# An antibody Fv against an archaeal AsnC/Lrp domain

Target sequence: MVRAVVLVRCRAGTYKDVIRRLREMENVKLVFSSLGAYDVVSKIEGKNLSEIAKVVRTIRSLKNVNFTETLVEVEAEGVSK

Starting Fv: VH: DVQLQESGPSLVKPSQTLSLTCSVTGDFNEDDDLSWIRKFPGNRLEYMGYVDYDFEAYYNPSLKSRISITRDTSKNQYYLDLNSVTTEDTATYYCANNRKGYWGQGTLVTVSA VL: DIVLTQSPATLSVTPGNSVSLSCRASQSVGVSLHWYQQKSHESPRLLIKFASLSHSGIPSRFSGSGSGTDFTLSINSVETEDFGMYFCQQSYDDDRTFGGGTKLEIK

The two are predicted to dock like this:
Amino acid sequence: MVRAVVLVRCRAGTYKDVIRRLREMENVKLVFSSLGAYDVVSKIEGKNLSEIAKVVRTIRSLKNVNFTETLVEVEAEGVSK
Amino acid sequence: DVQLQESGPSLVKPSQTLSLTCSVTGDFNEDDDLSWIRKFPGNRLEYMGYVDYDFEAYYNPSLKSRISITRDTSKNQYYLDLNSVTTEDTATYYCANNRKGYWGQGTLVTVSA
Amino acid sequence: DIVLTQSPATLSVTPGNSVSLSCRASQSVGVSLHWYQQKSHESPRLLIKFASLSHSGIPSRFSGSGSGTDFTLSINSVETEDFGMYFCQQSYDDDRTFGGGTKLEIK
Repeated sequence: MVRAVVLVRCRAGTYKDVIRRLREMENVKLVFSSLGAYDVVSKIEGKNLSEIAKVVRTIRSLKNVNFTETLVEVEAEGVSK
Repeated sequence: DVQLQESGPSLVKPSQTLSLTCSVTGDFNEDDDLSWIRKFPGNRLEYMGYVDYDFEAYYNPSLKSRISITRDTSKNQYYLDLNSVTTEDTATYYCANNRKGYWGQGTLVTVSA
Repeated sequence: DIVLTQSPATLSVTPGNSVSLSCRASQSVGVSLHWYQQKSHESPRLLIKFASLSHSGIPSRFSGSGSGTDFTLSINSVETEDFGMYFCQQSYDDDRTFGGGTKLEIK
């Protein structure tokens, strides 16, 4: 299980449409609007990094998506349980 | 798992309103869109409309003047009303969850005098 | 209104062979194109979302490709349970539409 956060910037006035499209994707587990540099925040999951990359490319290709930044979860080195 | 079940009359007379209920059980996220789709004789599918996470409805333009899709989250139920039906509205009606791709079993509605 | 044209209307195949089903959109739908299977007397089943993302639990012999106006559903090594109707559906705009379907039948 690989988890990532995809930060999304939308065309002006379109963030609700982008949220709607993101919620149609099974890999997208959480979506909400945000204030700040990005308009929408989404959490995604996949079996491996290859699937995560495919999901990210799909998100970047959605209507009204201008820009994305992806933060992939990693385990911190040396941290036990 | 999510289960969707359509219910309502199987026979409606022309000019009446067709009213259907979609009951949702299981692990359904109330933030998911719920769609109504119908299948005509001859295997043609028509997307009728949906209600989104923000309670807004979106309709097929060909039906816009006579369709209403609503939800009641306290009952986990979604509703389709189609006014002024004709024999051309005879079809199998489905409700569906867009995100997970789950469809109800469908209910055949015949419009006949 | 975005029209989806599926071809061929009917495709006859011997089990074990591979097939490709086409869906062409009248205008670009980006990657917002989805594939459903419907067998006789069953509800439609989602196979592929957003052109190429396989729905969970769908056999790996099903795959999707394409973007813009031209999309393909591929079935490698067709099995007897695969026969039935296949529909594409676009969600690029709020006026979502279905294609006319392709019937996959035994040769």

The target is an AsnC/Lrp ligand binding domain-containing transcription regulator from a Candidatus Bathyarchaeota archaeon, possibly just one domain of it. Every structure and binding effect described here is computed, not measured. Antibody residues carry H: or L: for the heavy or light chain, and target residues have no prefix. Numbering is sequential along each chain.

The site is largely helical and highly charged. One helix presents Lys16, Arg20, Arg21 and Arg23 beside the acidic Glu24, then runs into a loop bearing Met25, Glu26 and Val28. Another helix and its following loop supply Lys54, Thr58, Ser61, Leu62 and Lys63. The heavy chain meets the first stretch, while the light chain spans both. Each variant is compared with the template, the best design so far, from which it is built.

## H:Y58F, L:F50T and L:S91D

Together, H:Y58F, L:F50T and L:S91D are predicted to weaken binding greatly. The ring of L:Phe50 lies against Glu24, Met25, Thr58 and Leu62, whereas threonine reaches only Thr58. H:Phe58 loses the tyrosine's hydrogen bond and packing with Arg20, and L:Asp91 brings negative charge near Glu24. Any of these could contribute, and the starting design remains the template.

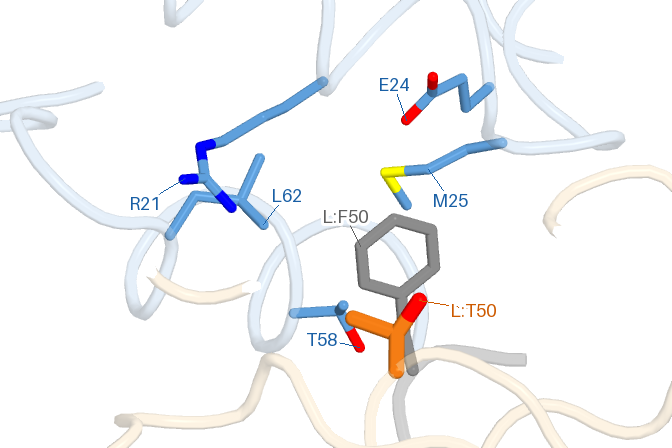
L:F50T beside Glu24, Met25, Thr58 and Leu62, with the old side chain gray, the new one orange and target residues blue. These views use one predicted model apiece and draw its polar contacts as dashes; the description keeps to bonds found in a majority of the models.

## H:D33S

With H:D33S, the modelled interaction gets stronger. The aspartate holds its carboxylate close to that of Glu24. Neutral serine only grazes that residue, and H:Asn98 now packs against Glu24 and hydrogen-bonds to it. Relief of charge repulsion is the likely explanation, so a replacement can help while making little contact itself. This variant becomes the template.

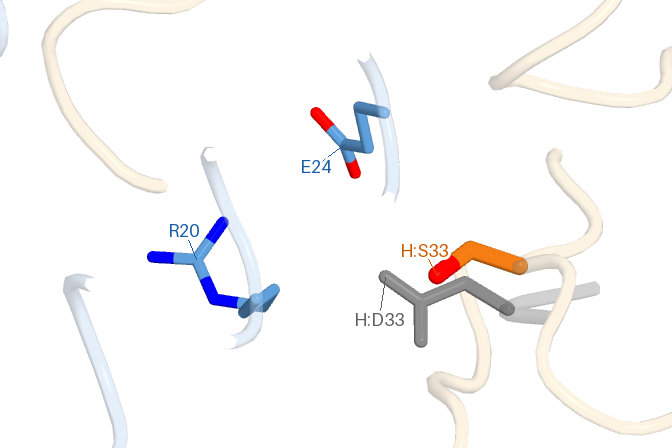
H:D33S with target residues Arg20 and Glu24.

## H:R99S and L:S56N

The pair H:R99S and L:S56N is predicted to be harmless, but brings no gain and is not kept. H:Ser99 still touches Glu24, giving up the arginine's hydrogen bonds to the Glu26 and Val28 backbone but also its proximity to the positive Lys29. L:Asn56 loses a hydrogen bond to Glu26. Reduced repulsion and new packing, by L:Leu53 on Val55 and L:His55 on Glu26, may offset the losses.

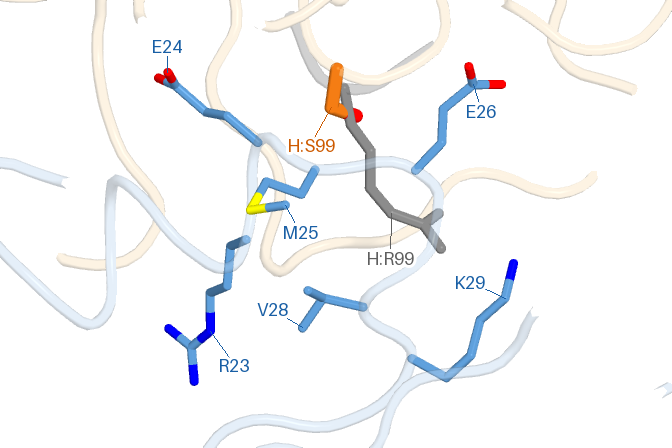
H:R99S beside the target segment from Arg23 to Lys29.

## H:S33T

Predicted binding is about the same after H:S33T. Threonine brushes Arg20 as well as Glu24 without engaging either firmly. It is also small and neutral, which supports the idea that removing the charge matters more than having serine in particular. The template keeps H:Ser33.

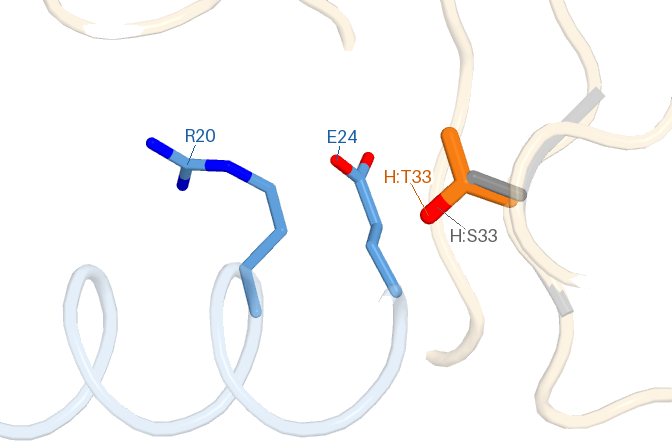
H:S33T with target residues Arg20 and Glu24.

## L:S32A and L:Y92T

A variant with L:S32A and L:Y92T is, by the model, about as likely to bind as the template. L:Ser32 has only glancing contacts to give up. L:Thr92 loses the backbone hydrogen bond to Arg21 and most of the packing on Lys63, but H:Tyr50 picks up a hydrogen bond to Arg21, perhaps in compensation. Neither replacement is carried forward.

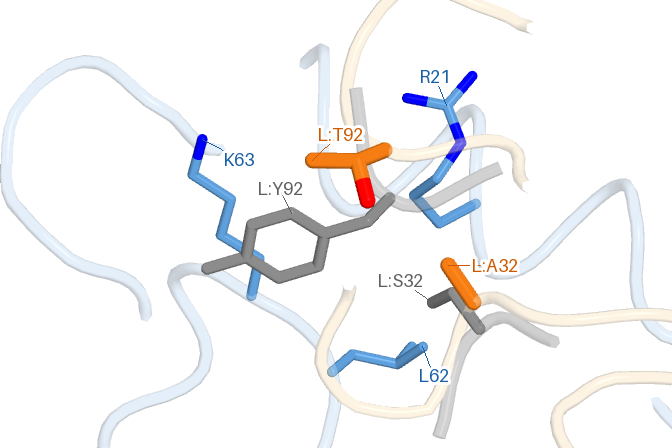
L:Y92T and L:S32A near Arg21, Leu62 and Lys63.

## L:S56N, L:Y92I and L:D94W

Combining L:S56N, L:Y92I and L:D94W leaves the modelled interaction essentially unchanged. L:Asn56 again drops the hydrogen bond to Glu26, and L:Ile92 retains contact with Lys63 without bonding to Arg21. L:Trp94 finds no lasting partner, although it removes a negative charge near Asp17, which may balance the lost bonds. The template stands.

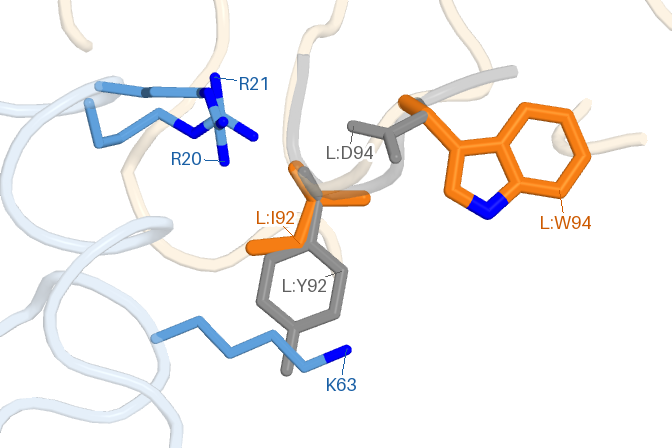
L:Y92I and L:D94W near Arg20, Arg21 and Lys63.

## H:R99K and L:D93N

The replacements H:R99K and L:D93N are predicted to strengthen binding. Where the arginine packs only on Glu24, H:Lys99 lies along Arg23, Glu24, Met25 and Glu26. It keeps the hydrogen bond to the Val28 backbone, and its charge is no longer close to Lys29. L:Asn93 merely shifts a faint contact from Arg21 to Lys63. The contacts suggest a better fit for lysine, though the replacements are not tested separately. Both enter the template.

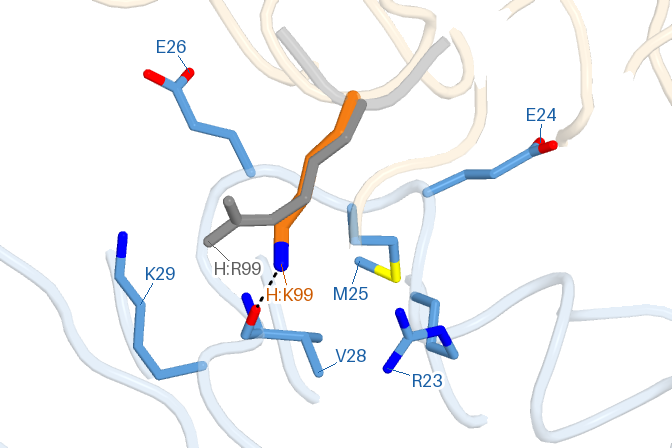
H:R99K with Arg23, Glu24, Met25, Glu26, Val28 and Lys29.

## L:V31I and L:F50M

The modelled interaction gets weaker with L:V31I and L:F50M. L:Ile31 adds Thr58 to the valine's contact with Ser61. L:Met50 holds on to Thr58 and Leu62 but leaves Glu24 and Met25. A flexible chain may be a poor substitute for a flat ring that bridges both stretches of the site. The pair is discarded.

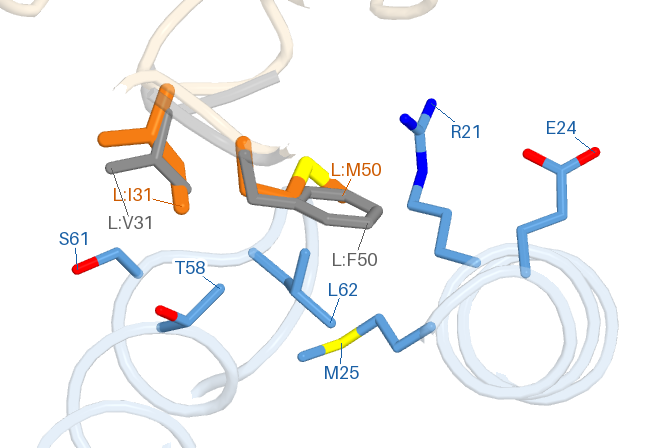
L:F50M and L:V31I among Glu24, Met25, Thr58, Ser61 and Leu62.

## L:V31L and L:Y92A

With L:V31L and L:Y92A, the Fv is far less likely to bind, by the model. L:Ala92 loses both the packing on Lys63 and the backbone hydrogen bond to Arg21. L:Leu31 reaches Arg57 in addition to Ser61, while L:Phe50 comes away from Leu62 and L:Leu53 from Thr58. Since threonine is tolerated at L:92 in an earlier variant, loss of the ring alone seems insufficient, and a wider loosening may be involved. Neither is retained.

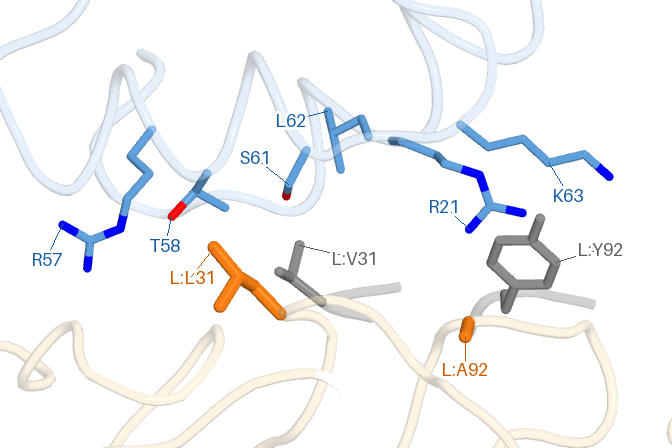
L:V31L and L:Y92A with Arg21, Arg57, Ser61 and Lys63.

## H:K99R and L:R96Y

Pairing H:K99R with L:R96Y is predicted to be harmful. The restored H:Arg99 loses packing on Met25 and Glu26 and again approaches Lys29. L:Tyr96 trades a salt bridge with Glu24 for hydrogen bonds to Arg21 and Glu24, while the backbones of L:Ser91 and L:Tyr92 release Arg21. Poorer charge matching at either position could be responsible, and the template is unchanged.

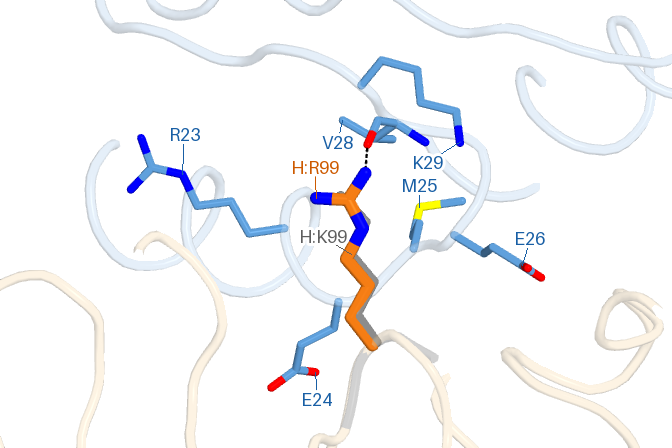
H:K99R beside the target segment from Arg23 to Lys29.

## L:V31L, L:Y92D and L:R96W

The set L:V31L, L:Y92D and L:R96W is predicted to weaken binding and is not adopted. L:Asp92 replaces packing on Lys63 with a salt bridge, and L:Leu31 extends to Arg57 and Thr58. However, L:Trp96 cannot pair its way into a salt bridge with Glu24, and L:Phe50 again parts from Leu62. The new contacts apparently do not make up for these losses.

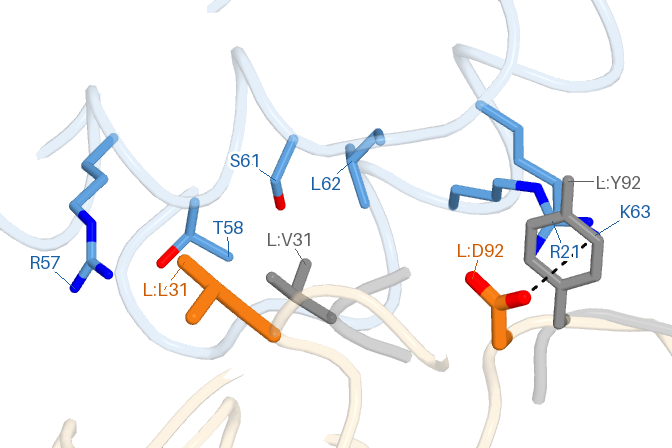
L:V31L and L:Y92D with Arg21, Arg57, Thr58, Ser61 and Lys63.

## H:Y58L and L:N93Y

By the model, H:Y58L with L:N93Y makes no appreciable difference. H:Leu58 still rests on Arg20 but lacks the hydroxyl for a hydrogen bond. A new salt bridge from H:Glu56 to Arg20 may fill that role. L:Tyr93 gives up a faint contact with Lys63 and finds no other. The template stays as it is.

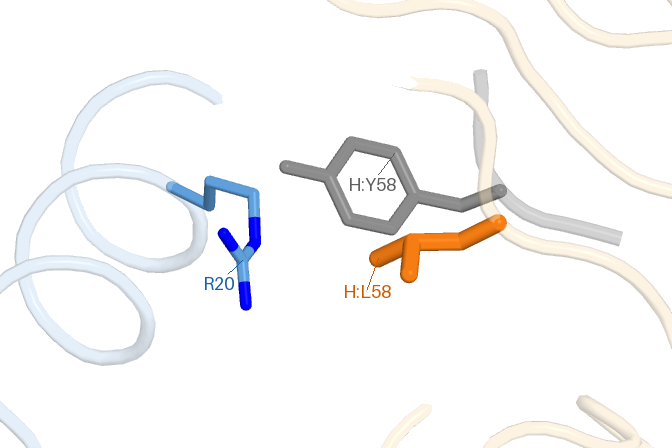
H:Y58L beside target residue Arg20.

## H:D54E, L:G30L and L:N93D

A variant bearing H:D54E, L:G30L and L:N93D is more likely to bind, by the model. In the template, neither H:Asp54 nor L:Gly30 holds a persistent contact. The longer H:Glu54 forms a salt bridge with Lys16, and L:Leu30 supplies a side chain to lie against Lys63. L:Asp93, a return to the starting residue, has no stable partner. Elsewhere, H:Asp52 pairs with Arg20 and H:Asn98 hydrogen-bonds to Glu24. Added reach plausibly explains the joint gain, and all three replacements are carried forward.

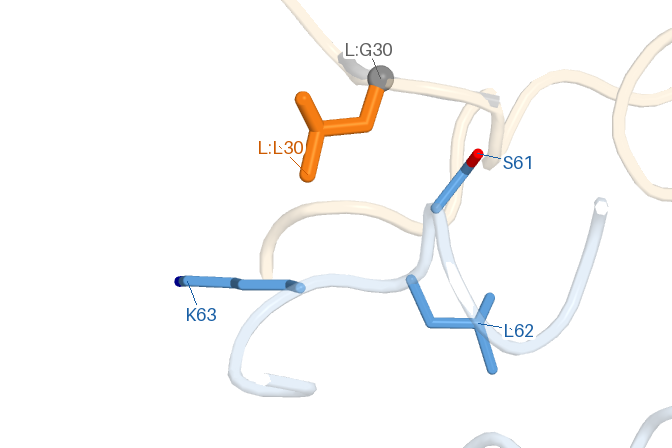
L:G30L near Ser61, Leu62 and Lys63.

## H:D52S and L:S56E

Taken together, H:D52S and L:S56E are predicted to be harmless, with no improvement on the template. H:Ser52 forfeits the salt bridge to Arg20, and L:Glu56 exchanges hydrogen bonds with Glu26 for a nearby like charge. Both look unfavorable, so the contacts do not explain the result. Neither is kept.

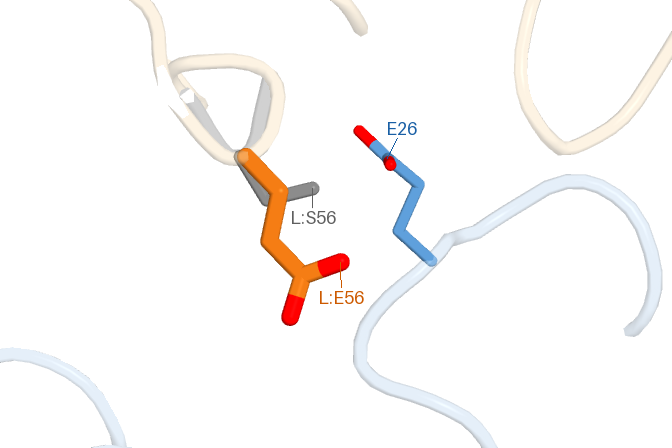
L:S56E beside target residue Glu26.

## H:Y50H, H:D52N and L:L53I

After H:Y50H, H:D52N and L:L53I, the modelled interaction gets weaker. H:Asn52 loses the aspartate's hold on Arg20, and H:His50, like the tyrosine, scarcely meets the target. L:Ile53 adds Val55 to its neighbors. The preceding variant tolerates losing the same Arg20 salt bridge, so other losses may matter here: H:Asp31 releases Arg23, and H:Tyr53 leaves Ile19. The variant is set aside.

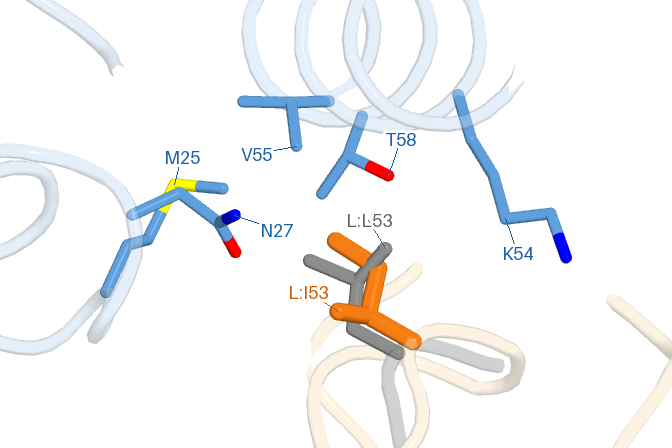
L:L53I with Lys54, Val55 and Thr58.

## L:S32N, L:L53Y and L:R96P

The combination of L:S32N, L:L53Y and L:R96P is predicted to be very harmful. L:Pro96 abolishes the salt bridge to Glu24 and may also distort its loop. The bulky L:Tyr53 keeps Lys54 but swaps Thr58 for Glu51, while L:Asn32 remains marginal. Heavy-chain bonds to Arg20, Arg23 and Glu24 also disappear, suggesting a disturbance across the interface. None is adopted.

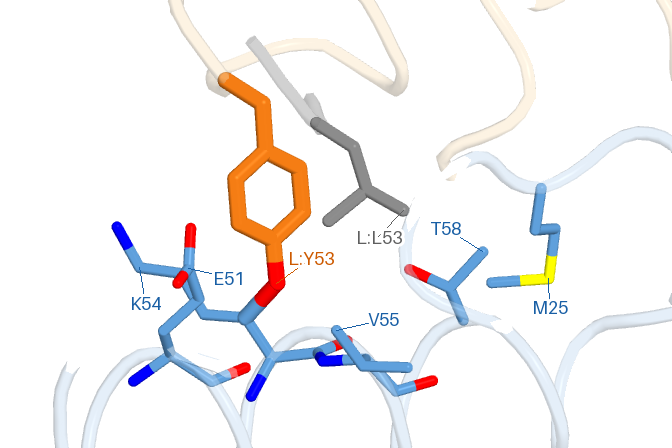
L:L53Y with Glu51, Lys54, Val55 and Thr58.

## H:K99N, L:S52N and L:S54R

Modelled binding holds roughly level with H:K99N, L:S52N and L:S54R. H:Asn99 gives up Met25, Glu26 and Val28, but stays on Glu24 and hydrogen-bonds to the Arg23 backbone, possibly an adequate alternative. L:Asn52 preserves a backbone hydrogen bond to Lys54. L:Arg54 leaves a faint contact with Glu26 and comes near the positive Lys47. The template is retained.

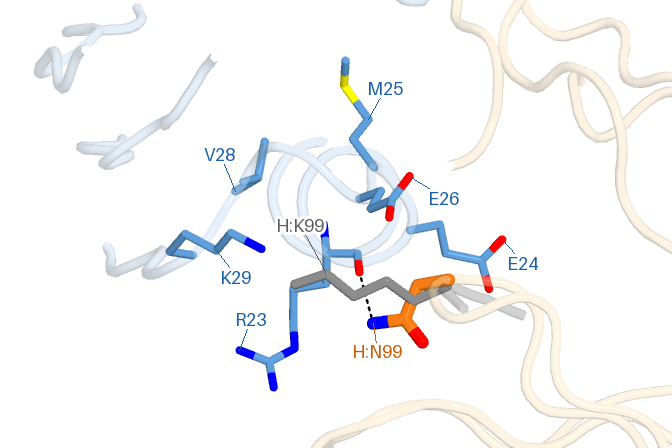
H:K99N with Arg23, Glu24, Met25, Glu26 and Val28.

## H:D31T, H:E54W and L:F50R

The replacements H:D31T, H:E54W and L:F50R make binding far less likely, by the model, and are rejected. The Fv cannot be placed reliably on the target, so its new contacts are unknown. It lacks the acids that pair with Arg23 and Lys16, and carries a charge where L:Phe50 covers the nonpolar Met25 and Leu62. Each is a plausible cause.

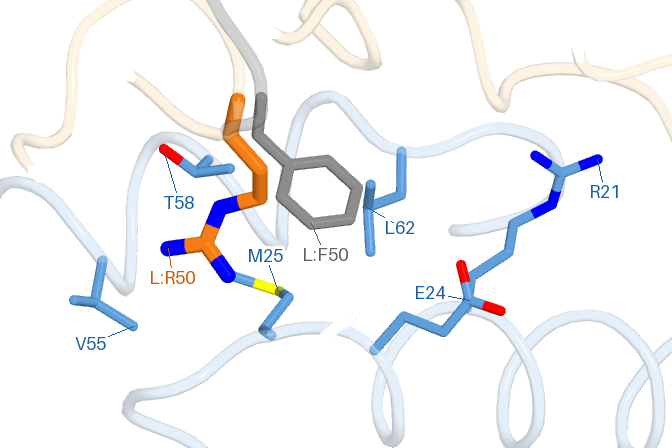
L:F50R, superimposed on the template's pose, near Glu24, Met25, Thr58 and Leu62.

## The resulting design

The best Fv overall: VH: DVQLQESGPSLVKPSQTLSLTCSVTGDFNEDDSLSWIRKFPGNRLEYMGYVDYEFEAYYNPSLKSRISITRDTSKNQYYLDLNSVTTEDTATYYCANNKKGYWGQGTLVTVSA VL: DIVLTQSPATLSVTPGNSVSLSCRASQSVLVSLHWYQQKSHESPRLLIKFASLSHSGIPSRFSGSGSGTDFTLSINSVETEDFGMYFCQQSYDDDRTFGGGTKLEIK

It differs from the start by H:D33S, H:D54E, H:R99K and L:G30L. By the model it is far more likely to bind, and its interface is predicted with confidence.

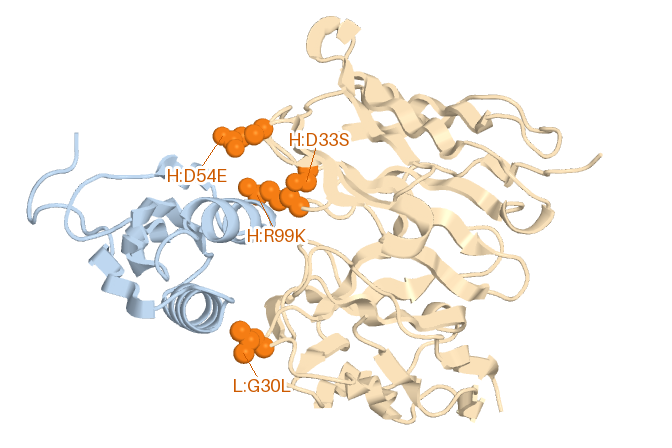
The whole final complex, with the target pale blue, the Fv pale orange and side chains that differ from the start as orange spheres.

## What this target wants from a binder

The predictions favor matching charge locally. Although much of the site is basic, Glu24 is best met by a small neutral residue at H:33, the only preference isolated by single replacements. Arginine at L:96 supplies its countercharge, and every variant replacing that arginine fares worse. Lysine at H:99 follows the adjoining loop and appears preferable to arginine, with asparagine tolerated.

Acidic side chains suit the basic residues of the first helix: H:Asp31 for Arg23, H:Glu54 for Lys16 and, less critically, H:Asp52 for Arg20. H:Tyr53 and H:Tyr58 add packing around Arg20.

On the light chain, the predictions favor phenylalanine at L:50, bridging Met25 and Leu62, supported by the aliphatic L:Leu30, L:Val31 and L:Leu53. L:Tyr92 links Arg21 and Lys63, though threonine and isoleucine are tolerated there. L:56 and L:93 appear permissive.

The changes to avoid are an acid at H:33 and, on the evidence of combined replacements, removal of L:Phe50 or L:Arg96, leucine at L:31 and alanine at L:92. In these models, extra contacts elsewhere do not compensate for losing the ring or the salt bridge around Glu24.